# Reshaping a nanobody against a CoA pyrophosphatase

The target is a CoA pyrophosphatase from an Oceanospirillaceae bacterium: MHDFIAQKFVQYQPRSVNAELQTPAAVLVAITDDMANPEVILTRRAEHLPTHKGQIAFPGGKAEPEDVDLVATALREAFEEVALKPELVKVVGSMGQVLSRQGFVVTPIVGVVPASVVSQLKPNLGELDRIFTVPIHFLTDSKPVMDLLPLAAGVKQVPSFYYDEYRIWGMTAFILAELVNLAFDGRIDLYKDSGPV

The starting binder is a nanobody (VHH): QLQLQESGPGLVKPSETLSLTCTVSGGLVTGPGIELSWIRQPPGKGLEWIGHIDYNGSTNYNPSLKNRVTISVDTSKNQFSLKLSSVTAADTAVYYCAREYYFDDDGYSRGQGTLVTVSS

Structure prediction before any mutation:
Amino acid sequence: MHDFIAQKFVQYQPRSVNAELQTPAAVLVAITDDMANPEVILTRRAEHLPTHKGQIAFPGGKAEPEDVDLVATALREAFEEVALKPELVKVVGSMGQVLSRQGFVVTPIVGVVPASVVSQLKPNLGELDRIFTVPIHFLTDSKPVMDLLPLAAGVKQVPSFYYDEYRIWGMTAFILAELVNLAFDGRIDLYKDSGPV
Amino acid sequence: QLQLQESGPGLVKPSETLSLTCTVSGGLVTGPGIELSWIRQPPGKGLEWIGHIDYNGSTNYNPSLKNRVTISVDTSKNQFSLKLSSVTAADTAVYYCAREYYFDDDGYSRGQGTLVTVSS
């Protein structure tokens, strides 16, 4: 799995966001080492929290002064949030930067983990209430649902993936679509039809 | 705090090009999930959407204005601009710039507006 994905990154030029005044952050895009049925690890934010309750996200957070790079940020946050040991992650590289809702510049770090690790993960119940996986083939084979987002100037259509009880949208869905297009022969154009209604 | 400020001439002669700039502070004009818009309100009328530009440079314009509208982004200055060609008195309005982060349901910001009068 690692070498398969790494080959897709050889010619890849990740998008850079010029944001010297913005706080850097990283997320871990952890893919299971199963060539037949690769899966990506996601979390659900705990519903008792005052903000972002029930939102689907990758493990991650803002950079800290002790982090030597954004890979270290992604691995530290993943260990803290889901108990994924950093030594079990084979890092492939980074994907294009995105903005978070808080205004952080987020770098997605792609890594491969043993498939057996998923059953060993533990949620930090202070921050999240669920760890789950999404099969890559679900993302490549499914059609996103266009949901209506009410805005002050009107209503915008935005894409969502619905997997089990989970609504995956916004930044997380965008990163997932880019991942499968880059590494898994996906042809997902999530925001092609998301203009004003 | 994210702030948008419109700037440009308050008076434009008929048949000329209206040119406005929006300066963004406390946030970026580029990156996935960012959409930048221009909106206007003619005197005694409701808000009218002029057009928008997405982070990848894709534009959509109000069909009633589409041949006269150009929206562009200057990432080095953290600004975006409106040009509206061949103006008439009907283009007199308060013009607003807006920024949407559409990866969240609470990502809208709008400037305070600037009055542009089209008059001889």

Every structure and effect described here is a computer prediction, not a measurement. Residues are numbered sequentially along each chain, without an antibody scheme.

The site mixes greasy patches with positive charges. The binder's CDR1 loop lies against target V17, V98 and L99. In CDR3, Y101 follows target residues 99 to 101, while F103 sits among target G170, M171, F174 and Y191. Binder E35 and D104 form salt bridges with target K156 and R101, respectively, and CDR2 reaches target P196.

Each variant is built on the working design, meaning the best one so far, and compared with it.

## E100R and D104V

With E100R and D104V, the nanobody is predicted to bind far more weakly. In the working design, binder E100 rests on target L151 and binder D104 pairs with target R101. The variant has no reliable pose to inspect. Removing two acids and adding an arginine may suit this positive surface poorly, but the replacements cannot be judged separately.

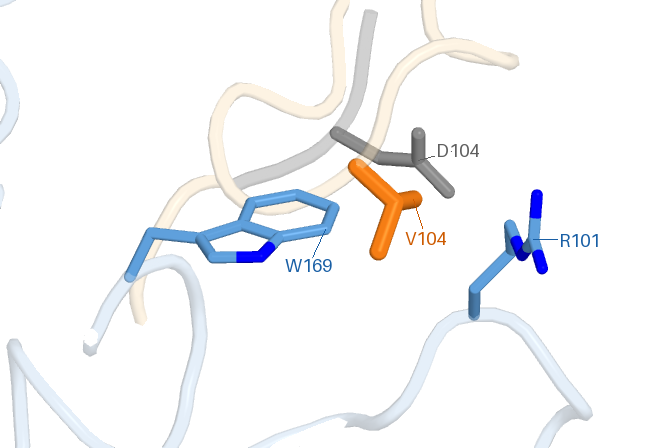
D104V beside target R101 and W169, with the old side chain gray, the new one orange and target residues blue. Only one of the repeated predictions is pictured each time, with dashes for its possible hydrogen bonds; the text goes by what most predictions agree on, which may be fewer bonds.

## P32D and Y102V

Predicted binding after P32D and Y102V is far weaker. Binder P32 normally touches target R15, V98 and F174, and binder Y102 lies against target K156 and Y191. The new contacts are uncertain, though a charge on a largely greasy patch and the loss of a ring could each be costly.

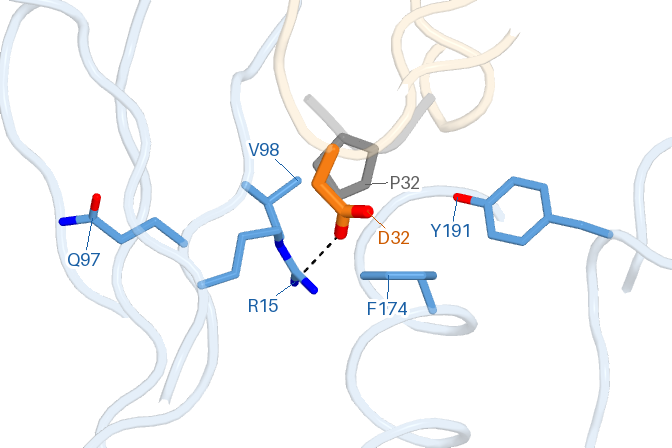
P32D near target R15, V98 and F174.

## Y101A

The Y101A variant's modeled grip is far looser than before. Binder Y101 covers target L99, S100 and R101 and hydrogen bonds to the L99 backbone. The model cannot place the alanine variant with confidence, but a methyl group is presumably too small to cover that stretch.

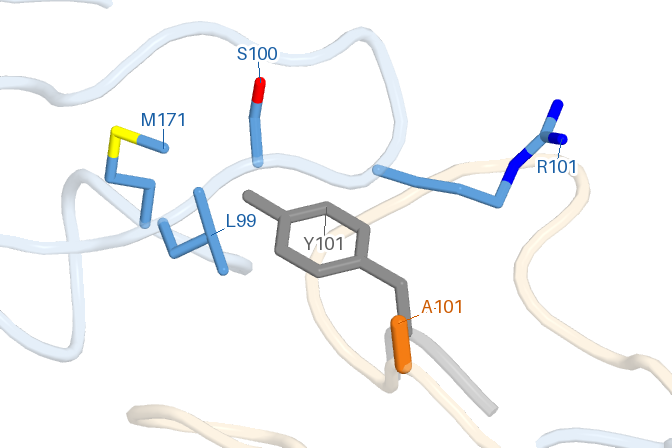
Y101A alongside target L99, S100 and R101.

## P32F and F103L

Modeling suggests that P32F with F103L greatly loosens binding. Both original residues touch target F174, and no dependable pose emerges once they are replaced. Phenylalanine may crowd CDR1, or leucine may underfill the space beside target M171.

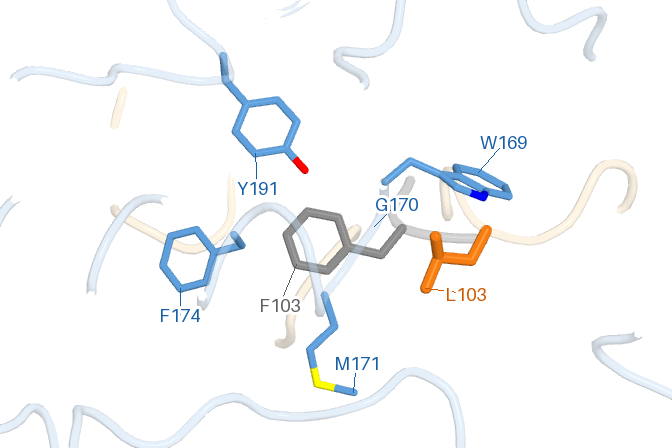
F103L among target G170, M171, F174 and Y191.

## Y108F

When Y108F enters the working design, predicted binding holds about steady. This CDR3 ring still meets target A152 and now also touches A153, which suggests that the hydroxyl contributes little. With no clear gain, tyrosine stays.

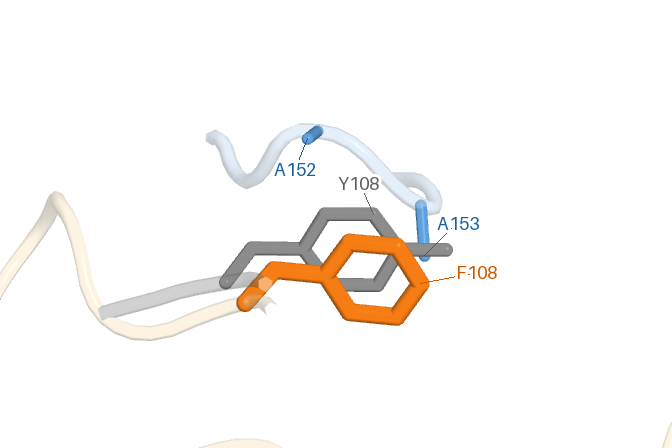
Y108F next to target A152 and A153.

## T30V and F103R

The binder carrying T30V and F103R is expected to bind far more weakly, and its position on the target is unresolved. Binder T30 only grazes target L99, whereas F103 sits in a hydrophobic cluster. A charged arginine there is the likelier cause, although the pair does not isolate it.

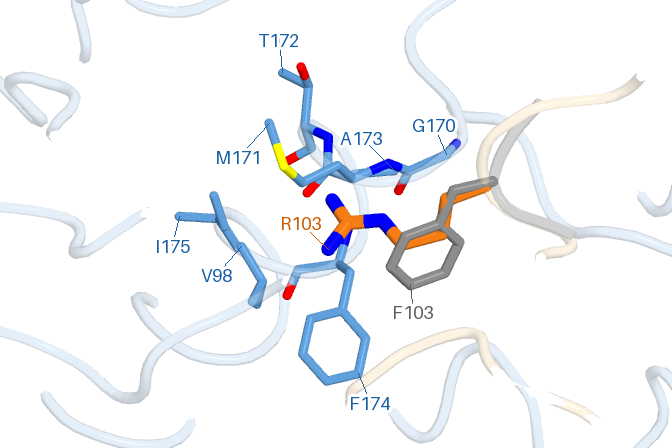
F103R laid onto the earlier design's pose, near target G170, M171 and F174.

## F103M

Computed binding after F103M alone is far weaker, with no trustworthy pose. Methionine is hydrophobic too, so greasiness seems insufficient. Target G170, M171, F174 and Y191 probably favor a broad, rigid ring, a reading that also fits the leucine and arginine variants.

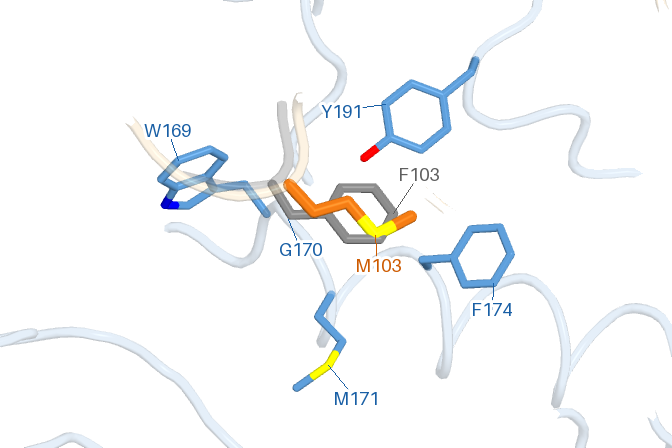
F103M among target G170, M171, F174 and Y191.

## G31A

The G31A variant's predicted grip is tighter than before. Glycine at this CDR1 position makes no lasting contact, while alanine rests against target L99. The added methyl plausibly buries more of that leucine and may steady the loop. G31A joins the working design.

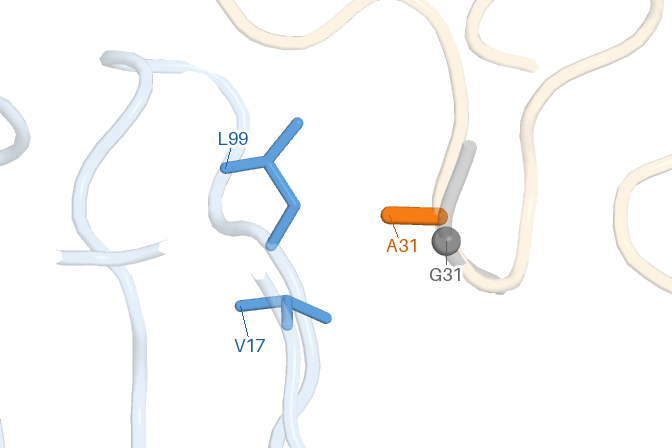
G31A beside target V17 and L99.

## D104P and Y108R

The model suggests that D104P with Y108R loosens binding sharply. Beforehand, binder D104 pairs with target R101 and binder Y108 covers target A152 and A153. Afterward, the pose is too uncertain to read. Proline might distort CDR3, and arginine might be a poor partner for two small nonpolar residues.

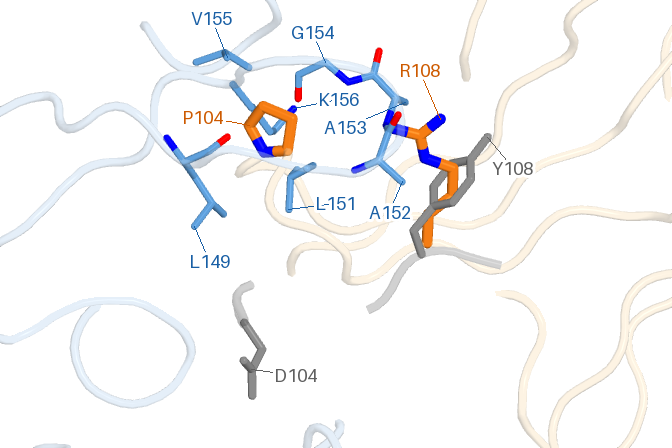
D104P and Y108R laid onto the earlier design's pose, with target L151, A152, A153 and K156.

## G27S and F103T

When G27S and F103T are introduced, predicted binding declines steeply and no convincing complex forms. Binder G27 only brushes target Q22. Small, polar threonine probably cannot replace the F103 ring against target M171 and F174, though the serine may also contribute.

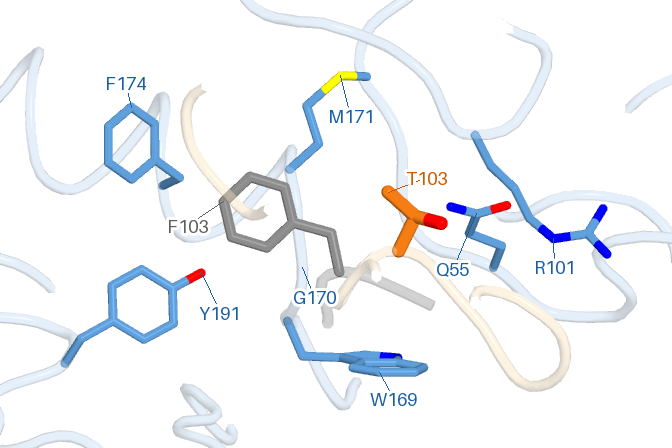
F103T near target G170, M171, F174 and Y191.

## A31S and Y102F

With A31S and Y102F, the nanobody is predicted to bind more weakly. Binder S31 keeps the contact with target L99 and adds a hydrogen bond to its backbone. Binder F102 retains target K156 and Y191 while reaching L149, L151 and V158. Elsewhere, binder E100 gains a hydrogen bond to the target A152 backbone, and binder L28 loses target N18.

These mostly richer contacts do not explain the decline. A31 and Y102 stay.

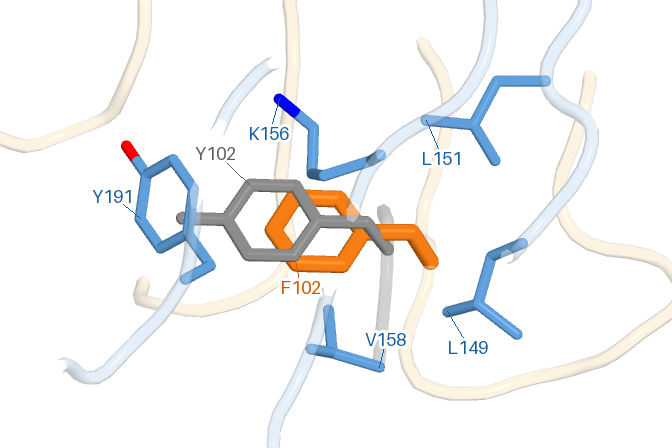
Y102F among target L149, L151, K156, V158 and Y191.

## D106P and G107K

Modeled binding after D106P and G107K is stronger. Neither original CDR3 residue holds a steady contact. Now binder P106 lies on target L149 and L151 and hydrogen bonds through its backbone to target R101, which binder K107 also leans against. Binder E100 gains packing and a hydrogen bond at target A152, and binder Y102 reaches target L151.

Proline plausibly suits the two leucines better than aspartate and may help shape the loop, but neither replacement is tested alone. The gain comes even though binder D104 loses its salt bridge to target R101. Both replacements are carried forward.

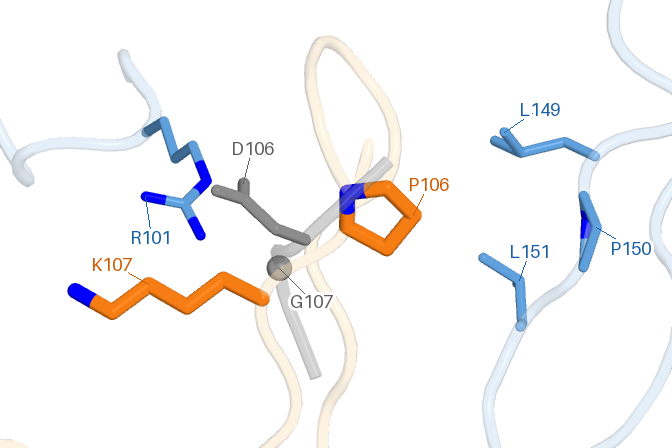
D106P and G107K with target R101, L149, P150 and L151.

## Y55Q and K107W

With Y55Q and K107W, the computed grip is far looser than before. In the working design, Y55 in CDR2 skims target R15, and binder K107 lies along target R101. Tryptophan may be too bulky, or the tyrosine may matter more than its light contact suggests. Without a credible pose, the cause stays open.

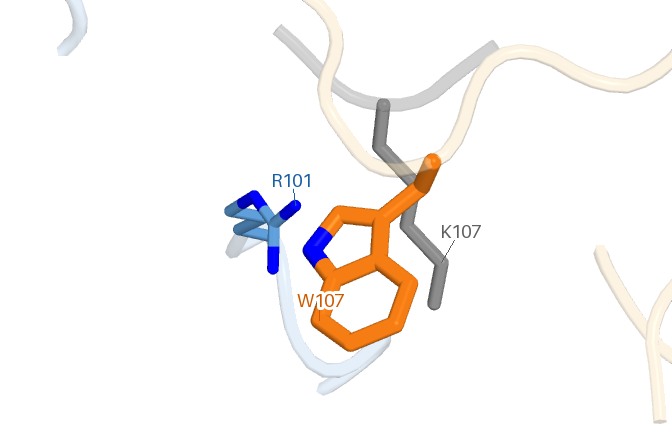
K107W laid onto the earlier design's pose, beside target R101.

## N56R

The modeled complex suggests that N56R leaves binding essentially unchanged. Binder N56 makes only glancing contact with target Y191, whereas arginine forms a salt bridge with target D189. Binder W49 meanwhile loses touch with target P196. That loss, or the cost of pulling charges out of water, may offset the bridge. N56 stays.

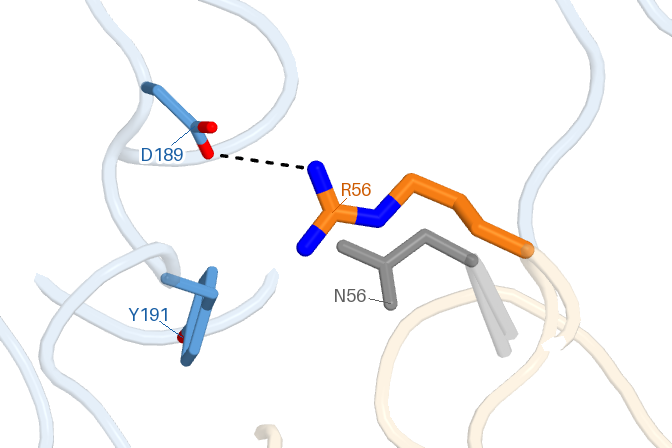
N56R near target D189 and Y191.

## H52T and Y102I

When H52T and Y102I enter the working design, predicted binding declines. Binder position 52 gives up a faint contact with target S194. Binder I102 keeps target L151 and K156 but trades Y191 for L149. Elsewhere, binder I34 and E35 gain packing, while W49 and E100 lose some. Losing the aromatic contact with target Y191 may matter, though the pair leaves this unproven.

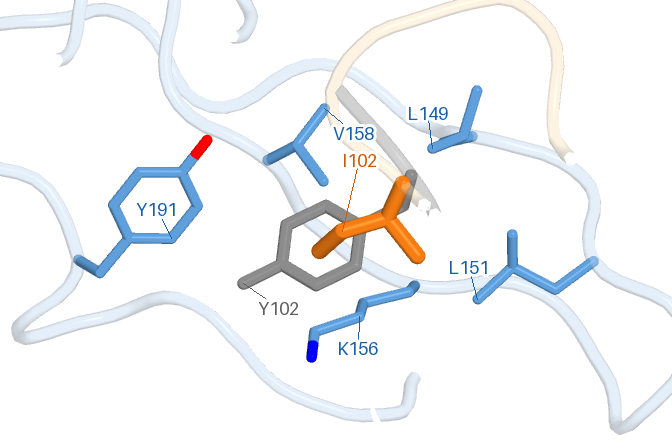
Y102I among target L149, L151, K156 and Y191.

## H52K and N60Y

The binder with H52K and N60Y is expected to bind more strongly. Both original CDR2 residues only brush the target's tail, around S194. Binder K52 now touches target A153 and hydrogen bonds to its backbone, while binder Y60 bonds to the target S194 backbone and lies over G195 and P196. Binder L28 gains target A19, and binder W49 loses target P196.

The longer side chains seem to span gaps, and a flat ring is a natural partner for glycine and proline. Both are kept, with their separate contributions unknown.

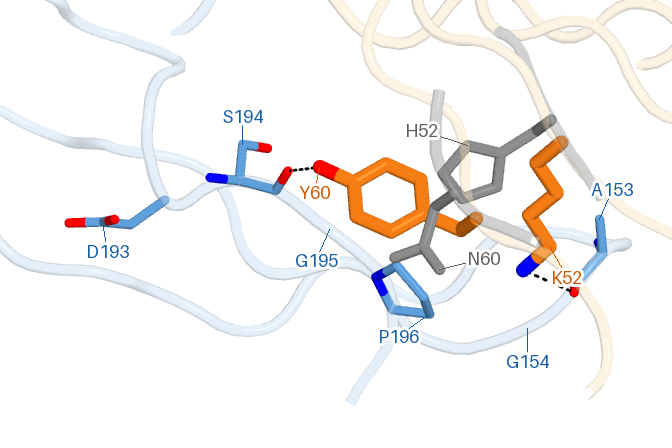
N60Y and H52K with target A153, S194, G195 and P196.

## L28I

Predicted binding after L28I is about the same. This CDR1 residue keeps target V17 but exchanges A19 and L99 for N18, and binder P32 loses target V98. This part of the interface apparently accepts either hydrophobic shape. Leucine stays.

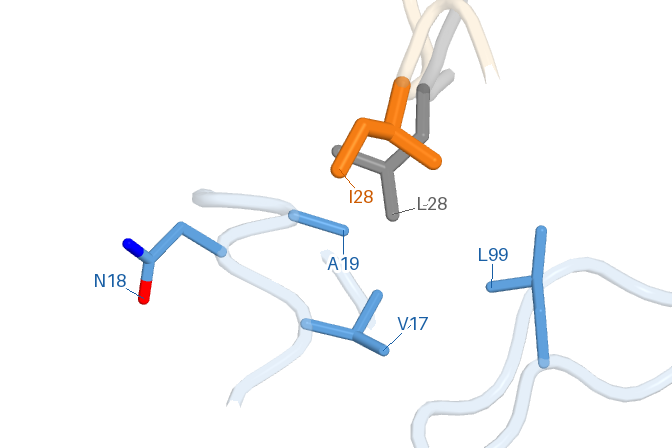
L28I near target V17, N18, A19 and L99.

## The resulting design

The best design carries G31A, H52K, N60Y, D106P and G107K, and is predicted to bind far more strongly than the start.

Its sequence is: QLQLQESGPGLVKPSETLSLTCTVSGGLVTAPGIELSWIRQPPGKGLEWIGKIDYNGSTYYNPSLKNRVTISVDTSKNQFSLKLSSVTAADTAVYYCAREYYFDDPKYSRGQGTLVTVSS

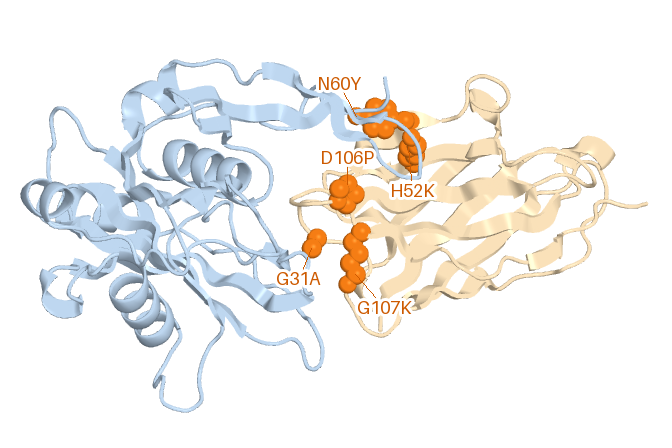
The whole final complex, with the target pale blue, the binder pale orange and side chains that differ from the start as orange spheres.

## What this target wants

The predictions favor an aromatic core in CDR3. The clearest evidence is for binder Y101, along target residues 99 to 101, and binder F103, against target M171, F174 and Y191. Keeping binder P32, Y102 and D104 also looks favorable, although they change only in pairs. In the final model, D104 hydrogen bonds to target H52 and Q55, while binder E35 and D54 pair with target K156.

Around that core, the models favor side chains that close gaps: alanine at binder position 31 against target L99, proline and lysine at 106 and 107 by target L149, L151 and R101, and lysine and tyrosine at 52 and 60 to reach the target backbone. Binder position 28 accepts leucine or isoleucine, and 108 accepts tyrosine or phenylalanine.

The predictions argue against shrinking Y101 or replacing the F103 ring, even with another hydrophobic group. They also warn against trusting contacts alone, since an extra salt bridge or hydrogen bond does not always strengthen modeled binding.